Changing an antibody Fv against a Shewanella PilZ domain-containing protein

The target sequence: MGDDNVESFKERRTSLRVDLESEEVRLGWQDKDEQLRTDTATCVDLSRKGLLFEYRQPFPQGALVEVTFNSGSDAQNTVKGQVCRCTESQTGYRIALQLF

The starting Fv: VH: DVQLQESGPSLVKPSQTLSLTCSVTGDSITNNAWSWIRKFPGNRLEYMGYVANGDGAYYNPSLKSRISITRDTSKNQYYLDLNSVTTEDTATYYCANIFGQYWGQGTLVTVSA VL: DIVLTQSPATLSVTPGNSVSLSCRASQSIEYKLHWYQQKSHESPRLLIKYASERESGIPSRFRGRGRGTRFRLSINSVETEDFGMYFCQQDASAHFTFGGGTKLEIK

The two are predicted to dock like this:
Amino acid sequence: MGDDNVESFKERRTSLRVDLESEEVRLGWQDKDEQLRTDTATCVDLSRKGLLFEYRQPFPQGALVEVTFNSGSDAQNTVKGQVCRCTESQTGYRIALQLF
Amino acid sequence: DVQLQESGPSLVKPSQTLSLTCSVTGDSITNNAWSWIRKFPGNRLEYMGYVANGDGAYYNPSLKSRISITRDTSKNQYYLDLNSVTTEDTATYYCANIFGQYWGQGTLVTVSA
Amino acid sequence: DIVLTQSPATLSVTPGNSVSLSCRASQSIEYKLHWYQQKSHESPRLLIKYASERESGIPSRFRGRGRGTRFRLSINSVETEDFGMYFCQQDASAHFTFGGGTKLEIK
């Protein structure tokens, strides 16, 4: 059972900066019909207060979105935020979250 | 370093409006979503609702006709207004962020004639 | 409403022994289940988020597992500071709800 507290959830936000460009993440959200939705997306950038990801569909401003890094591993970490910006890109949309 | 503190009356008469303030220090309230939760006698917790930037507000359906949660970013405070209270609204009221990472100490509000 | 049913209502344990607390959801909430501890005269304290992710500062003796409708919080080698109330909470729907709680008390 290793030393869980050395690799604890405390380090998740800080360590996520080091290795996040083009990282696949799991999204979770509720659609307009209150149905749980899960899909994968590409994390483009992460900072202490914000996360930018690319996805094939838009999100409305103000929507609550969960983002899970390292899904299925001991290093799994989920953050939640609110969409503050959504812009079109050539392959879909870039969505900015303000992280809680 | 984020700290929340509830303030408001400890005694409210039936049919009046219960008004509480949560003061937030250590961060701007625009950086989170903020909730009210209450604990009834007998240890039952009830989520009352939350407020976020823009259109992110939510109210518990059982309270929807009586509840309002608002905020004032210039004072870094958010508020609970619960109309038409009865003795069944007697509880300890907590403010907290939506993820439950930060909680106020709680304030007991008694509704009594 | 998504109803969370916690069992047992009360769990008596001798310090040093291990326990498992149950939370069952009335419909699938996937992994959107969180665990709180509340000791007497204190505010709730988040222990586990998203079924299994320990919050910063929470001892490794606390472990969560589950997905869908059945969830458990395990406490290995219960310590005296662990006695108190434990609540599960879901945010899978806009209407967040709590379970009724499990009281962990000294045997």
């Amino acid at each position: 059972m290793g030393d869980d507290n050395v690799e604890s959830f405390k380090e998740r936000r800080t360590s996520l900066r080091v290795d996040l460009e083009s990282e696949e993440v799991r999204l979770g959200w509720q659609d307009k019909d209150e149905q749980l939705r899960t899909d994968t997306a590409t994390c483009v950038d992460l900072s202490r207060k914000g996360l930018l990801f690319e996805y094939r569909q838009p999100f409305p401003q103000g929507a609550l979105v969960e983002v899970t890094f390292n899904s299925g591993s001991d290093a799994q970490n989920t953050v939640k935020g609110q969409v503050c910006r959504c812009t079109e890109s050539q392959t879909g949309y870039r969505i900015a979250l303000q992280l809680f | 370093d984020v700290q929340l503190q509830e303030s408001g009356p400890s005694l409210v008469k039936p049919s009046q409006t219960l008004s509480l303030t949560c003061s937030v220090t250590g961060d701007s309230i625009t950086n989170n979503a903020w909730s009210w939760i209450r604990k009834f006698p007998g240890n039952r917790l009830e989520y009352m609702g939350y407020v976020a930037n823009g259109d992110g507000a939510y109210y518990n359906p059982s309270l929807k006709s009586r509840i309002s949660i608002t905020r004032d970013t210039s004072k870094n405070q958010y508020y609970l207004d619960l109309n038409s209270v009865t003795t069944e609204d007697t509880a300890t009221y907590y403010c907290a962020n939506i993820f439950g990472q930060y909680w106020g100490q709680g304030t007991l509000v008694t509704v009594s004639a | 409403d998504i109803v969370l049913t916690q069992s047992p209502a009360t769990l008596s344990v001798t310090p040093g022994n291990s326990v498992s607390l149950s939370c069952r959801a009335s419909q699938s909430i996937e992994y959107k289940l969180h665990w709180y501890q509340q000791k007497s005269h204190e505010s709730p304290r988040l222990l586990i988020k998203y079924a299994s992710e320990r919050e910063s500062g929470i001892p490794s003796r606390f472990r969560g597992r589950g997905r869908g409708t059945r969830f458990r919080l395990s406490i290995n080698s219960v310590e005296t500071e662990d006695f108190g109330m434990y609540f599960c909470q879901q945010d899978a729907s806009a209407h967040f709800t709590f379970g009724g709680g499990t009281k962990l008390e000294i045997k």

The site lies mostly on the target's strands, where hydrophobic Leu36, Leu64 and Phe100 mix with charged Glu66 and Lys80 and several polar residues. Binder residues are marked VH or VL, and numbering runs sequentially along each chain. All structures and binding effects here are predicted, not measured.

Carrying VH N32Y, the binder is predicted to be far weaker than the running best, which for now is the starting Fv. VH Asn32, in CDR-H1, rests against target Phe100. With tyrosine there, no reliable binding arrangement emerges, so the ring may simply be too large for the space.

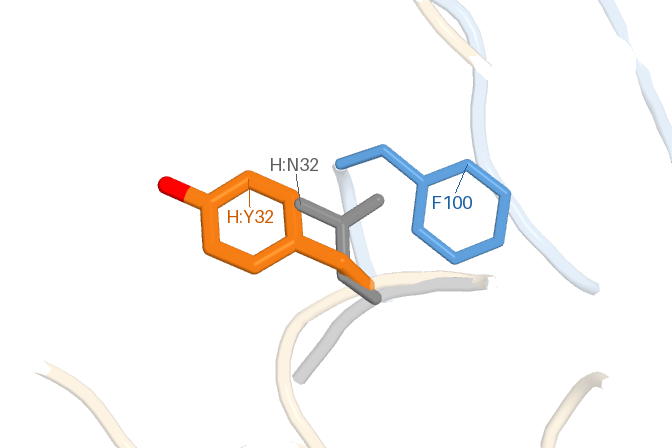
VH N32Y beside target Phe100, with the old side chain gray, the new one orange and target residues blue. Only one of the repeated predictions is pictured each time, with dashes for its possible hydrogen bonds; some don't hold up in repeat predictions, and the text doesn't count them.

Should the binder carry VL A92G, its predicted affinity holds about steady. In CDR-L3, the alanine lies against target Leu36 and hydrogen-bonds through its backbone to Gln30. Glycine only grazes both, suggesting that these contacts contribute little. Alanine stays.

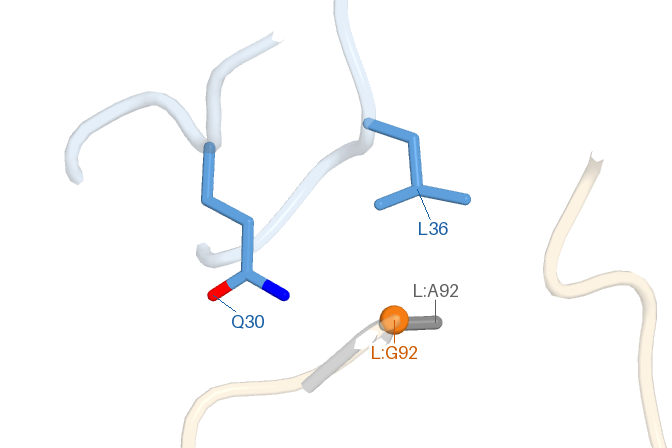
VL A92G with target Gln30 and Leu36.

The variant with VH N31D and VL K32R gains predicted affinity and becomes the running best. VH Asp31 keeps the asparagine's hydrogen bond to target Gln98 and adds a salt bridge to target Lys49. VL Arg32, in CDR-L1, preserves the lysine's salt bridge to Glu66 and its contact with Leu36. Better charge pairing is a plausible reason, but neither change can be credited separately.

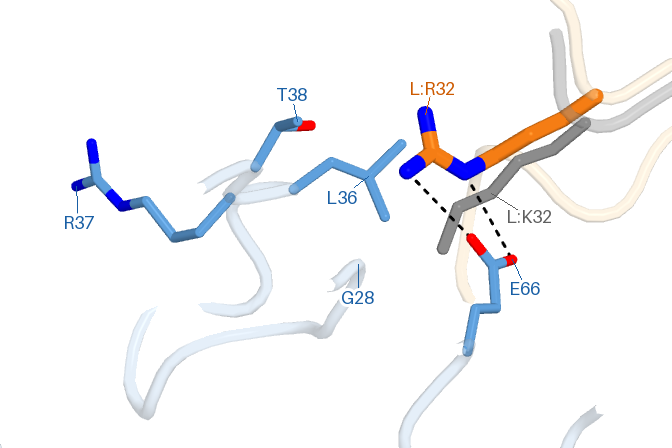
VL K32R with target Leu36, Thr38 and Glu66.

With VH F99V, predicted affinity is higher than that of the running best, and the change is kept. This CDR-H3 position contacts target Lys80 and Phe100 with either side chain, but the smaller valine may let the Fv settle more comfortably. As it shifts, VH Thr30 moves its backbone hydrogen bond from target Gln98 to Gln82, and VL Glu30 gains a salt bridge to Arg26.

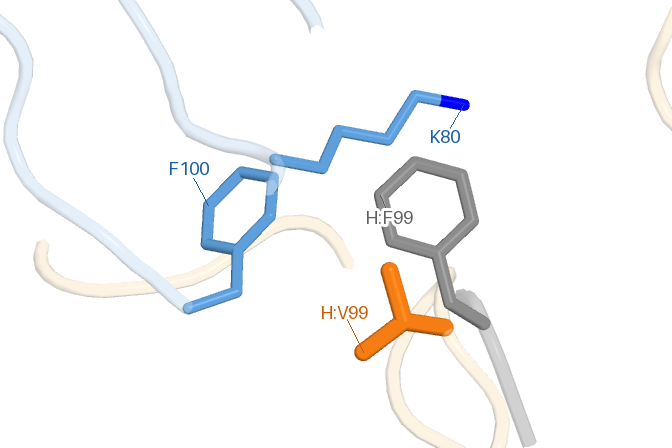
VH F99V with target Lys80 and Phe100.

If the binder takes VH N53S and VL E30N, it is expected to bind less strongly, so both are dropped. In CDR-H2, VH Ser53 replaces packing against target Gln82 with a backbone hydrogen bond. VL Asn30 gives up the Arg26 salt bridge and just brushes Thr38. The Fv moves, and VL Tyr50 loses its hydrogen bond to target Glu66. This design alone cannot apportion the loss.

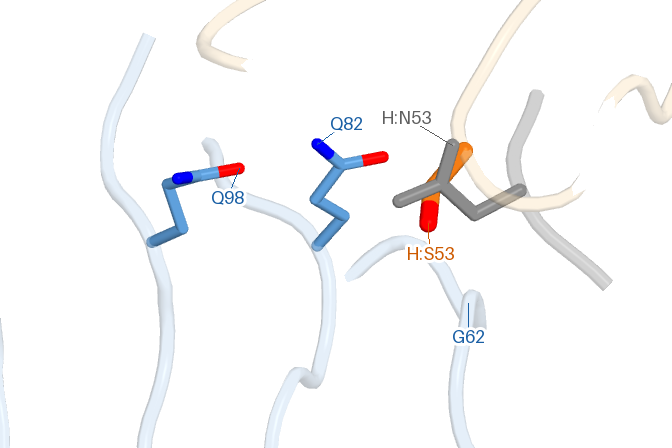
VH N53S with target Gly62, Gln82 and Gln98.

As far as predicted binding goes, VL E30P is neutral and is not kept. Proline abandons the salt bridge to target Arg26 and leans on Leu36. The Fv shifts, bringing VH Asp27 and VH Asp31 into salt bridges with target Lys49. The Arg26 pairing thus seems dispensable, at least when other contacts can replace it.

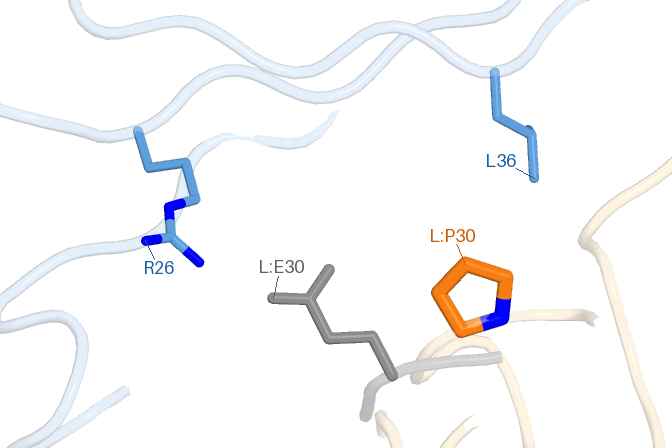
VL E30P with target Arg26 and Leu36.

Carrying VL Y31N and VL R32Y, the binder is predicted to be weaker than the running best. VL Asn31 loses the tyrosine's hydrogen bond to target Thr68. VL Tyr32 still lies against Leu36 and Glu66 but cannot form the arginine's salt bridge, and VL Tyr50 also loses its hydrogen bond to Glu66. Leaving that carboxylate short of partners may be the cost, though the two changes are not separated.

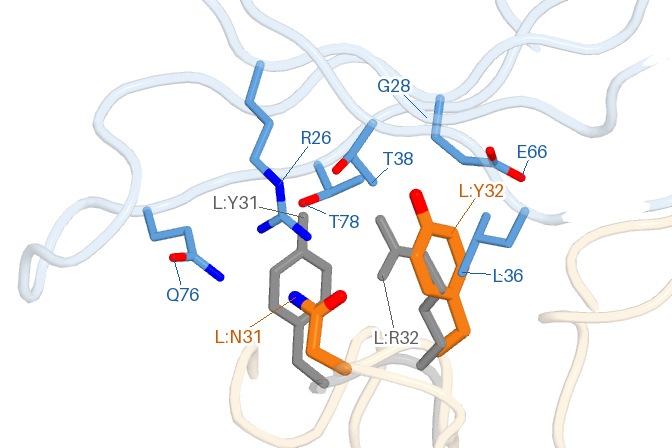
VL Y31N and VL R32Y with target Arg26, Leu36 and Glu66.

Should the binder carry VL Y50K, its predicted affinity falls sharply. The CDR-L2 tyrosine hydrogen-bonds to target Glu66 and rests on Thr78. Lysine keeps the Thr78 contact and forms a salt bridge to Glu66, yet the Fv shifts and CDR-L1 loses contacts with Arg26, Thr68 and Glu66. The ring probably provides a shape that a flexible, charged chain cannot replace.

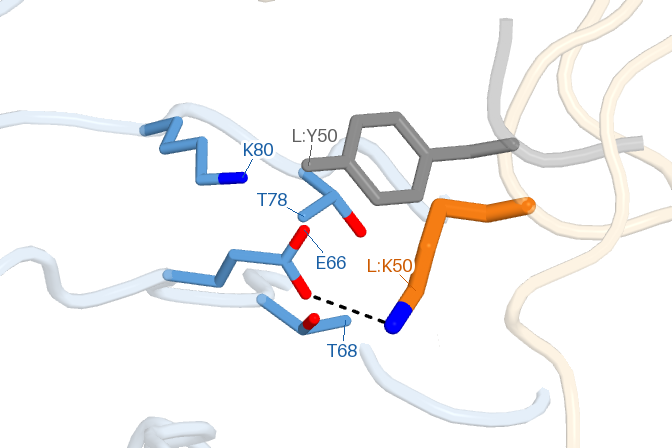
VL Y50K with target Glu66, Thr68, Thr78 and Lys80.

The variant with VL E53D and VL S93T roughly keeps its predicted affinity, and the running best stands. In CDR-L2, the shorter aspartate retains the glutamate's hydrogen bonds to target Gln76 and Thr78 but loses its packing along Gln76 to Thr78. VL position 93 hardly reaches Gln30 with either residue. The retained hydrogen bonds may matter more than side-chain length, although the Fv also shifts.

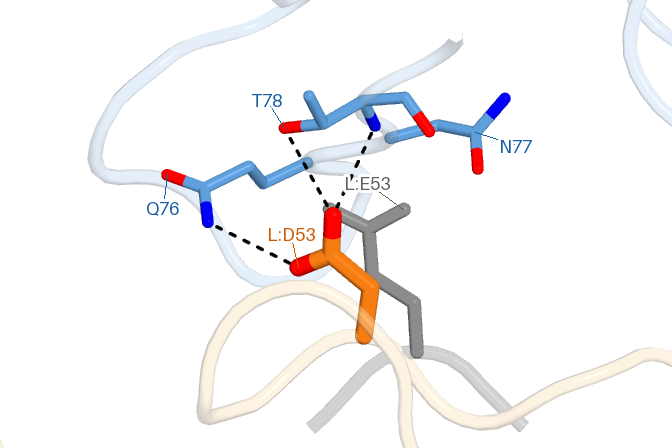
VL E53D with target Gln76, Asn77 and Thr78.

With VH Q101F, predicted affinity is far lower than that of the running best. The CDR-H3 glutamine only skims target Phe100, and phenylalanine finds no stable partner. Nearby, VH Thr30 and VH Asp31 lose contacts with target Gln82 and Gln98. These differences hardly explain so large a drop; an effect on the loop's shape is possible.

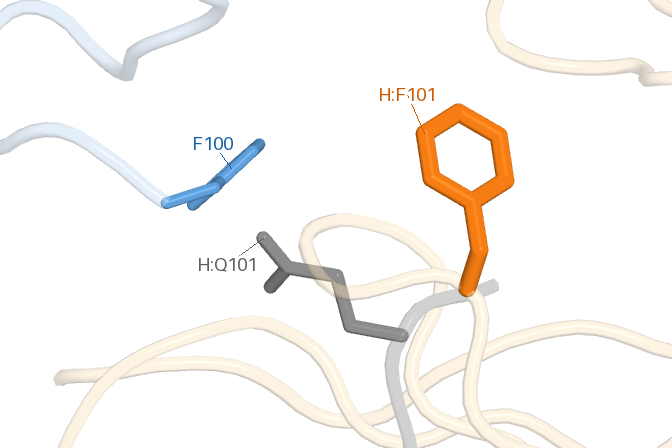
VH Q101F with target Phe100.

If the binder takes VH I98Q, it is expected to bind about as strongly, and isoleucine stays. The CDR-H3 isoleucine packs against target Phe100, whereas glutamine contacts Leu64 and hydrogen-bonds to Lys80. Meanwhile, VL Asp91 loses its salt bridge to that lysine. The gains and losses appear to cancel.

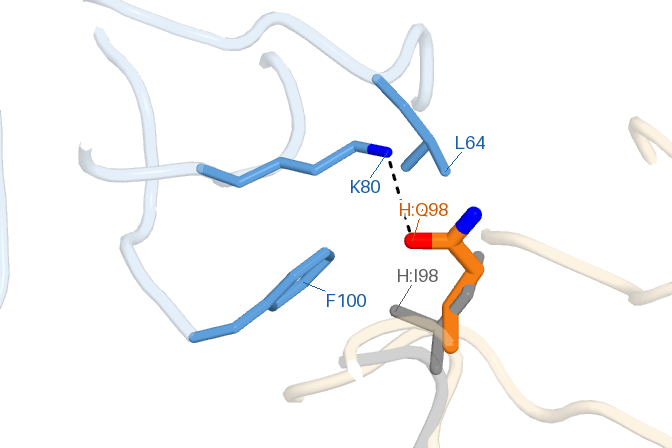
VH I98Q with target Leu64, Lys80 and Phe100.

As far as predicted binding goes, VL A92F with VL A94R is neutral, and neither is kept. VL Phe92 retains the backbone hydrogen bond to target Gln30 and adds contact with Leu36. VL Arg94 lies against Glu34, as alanine does, and also reaches Gln30. This edge of CDR-L3 seems to accept bulk without rewarding it.

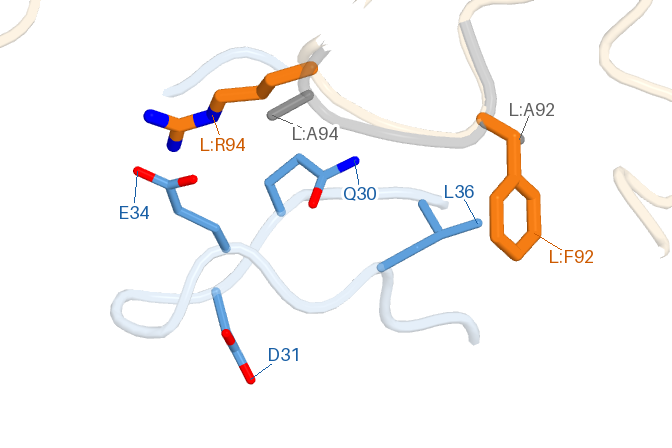
VL A92F and VL A94R with target Gln30, Glu34 and Leu36.

Carrying VH N53S alone, the binder is predicted to be much like the running best, which stands. Serine hydrogen-bonds to target Gln82 where asparagine packs against it, and the Fv shifts slightly in its choice of contacts. The earlier paired loss therefore points to VL E30N or to the combination. Since VL E30P is tolerated, the missing Arg26 salt bridge is not a sufficient explanation.

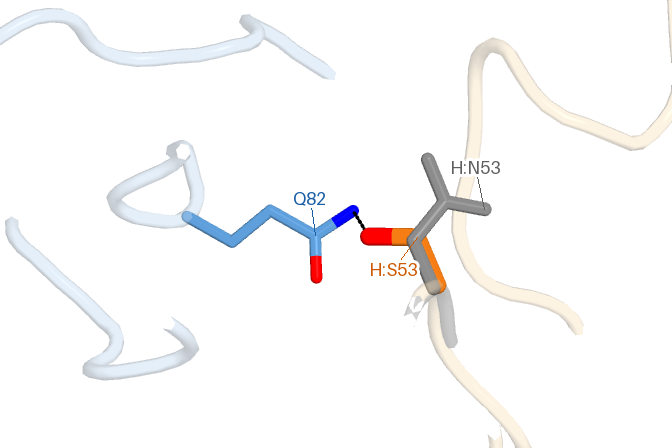
VH N53S with target Gln82.

Should the binder carry VH I98R, its predicted affinity drops steeply. Isoleucine's contact with target Phe100 gives way to a complex that cannot be modelled with confidence. Glutamine is tolerated here, so polarity alone is unlikely to be the problem. Arginine's length, or its positive charge near target Lys80, is more plausible.

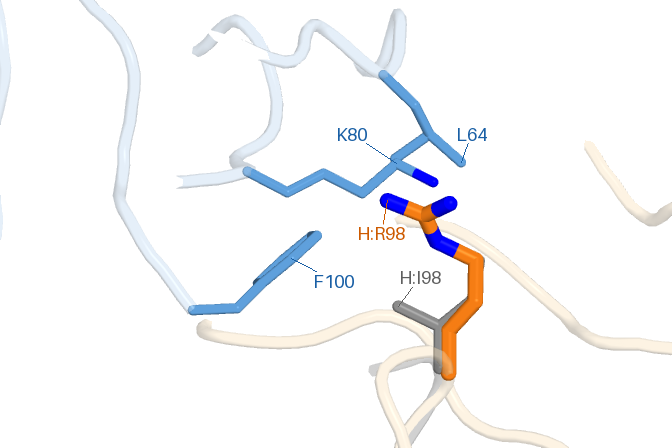
VH I98R with target Leu64, Lys80 and Phe100.

The variant with VH I98R and VL A92T loses a great deal of predicted affinity. No dependable arrangement emerges to replace the original contacts with target Phe100 and Gln30. The arginine does similar damage by itself, so we learn only that threonine does not rescue it.

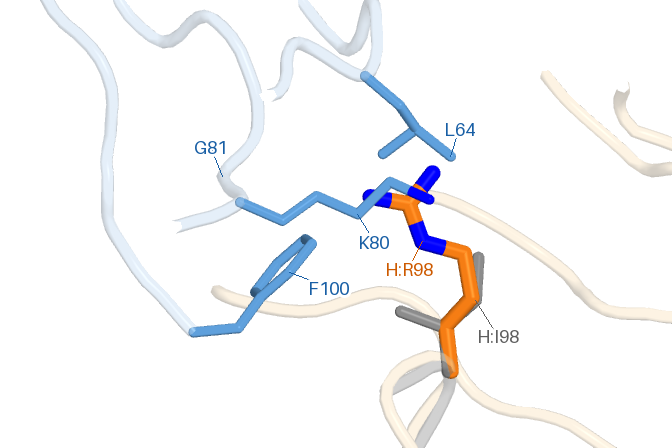
VH I98R with target Leu64, Lys80, Gly81 and Phe100.

With VH A52L, predicted affinity is higher than that of the running best, and the change is kept. The CDR-H2 alanine scarcely reaches target Gly62 and Gln82, whereas leucine packs against Leu64, a contact that VH Tyr50 gives up. The Fv shifts, and VH Asp27 pairs with target Lys49. A closer hydrophobic fit probably contributes to the gain.

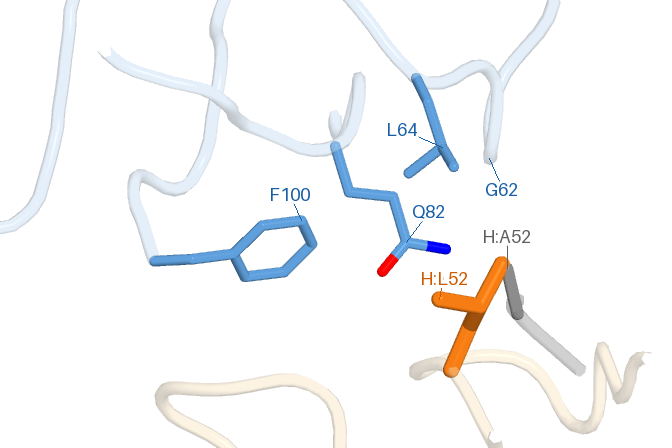
VH A52L with target Gly62, Leu64, Gln82 and Phe100.

The best design overall combines VH N31D, VH A52L, VH F99V and VL K32R. It has a confidently modelled interface and is predicted to bind far better than the starting Fv.

Its sequence: VH: DVQLQESGPSLVKPSQTLSLTCSVTGDSITDNAWSWIRKFPGNRLEYMGYVLNGDGAYYNPSLKSRISITRDTSKNQYYLDLNSVTTEDTATYYCANIVGQYWGQGTLVTVSA VL: DIVLTQSPATLSVTPGNSVSLSCRASQSIEYRLHWYQQKSHESPRLLIKYASERESGIPSRFRGRGRGTRFRLSINSVETEDFGMYFCQQDASAHFTFGGGTKLEIK

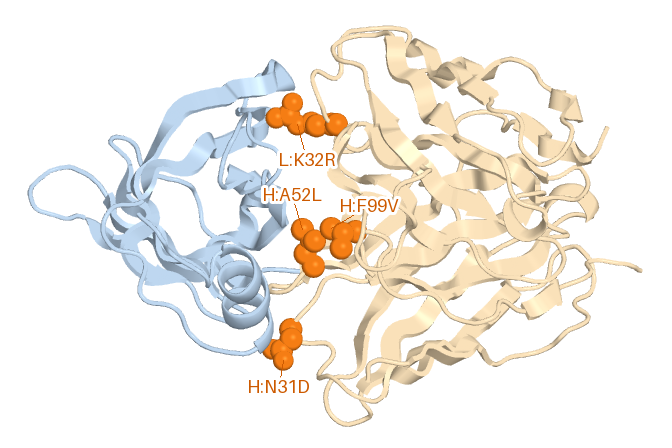
The final complex, with the target pale blue, the binder pale orange and the changed side chains as orange spheres.

The predictions favor moderately sized side chains around target Leu64 and Phe100: leucine at VH 52, valine at VH 99, isoleucine or glutamine at VH 98, and the original asparagine at VH 32. They also favor complementary charges around that patch, with VH Asp27 and VH Asp31 facing target Lys49, VL Arg32 facing Glu66, and VL Asp91 facing Lys80. VL Tyr50 is worth retaining against Glu66 and Thr78, as is an acidic hydrogen-bonding residue at VL 53 for Gln76 and Thr78. VL 92 to 94 and VH 53 appear more forgiving.

The predictions argue against tyrosine at VH 32, phenylalanine at VH 101, arginine at VH 98 and lysine at VL 50, and against replacing VL Tyr31 and VL Arg32 together with asparagine and tyrosine. On this target, a new salt bridge or a larger side chain seems to help only when the surrounding fit survives.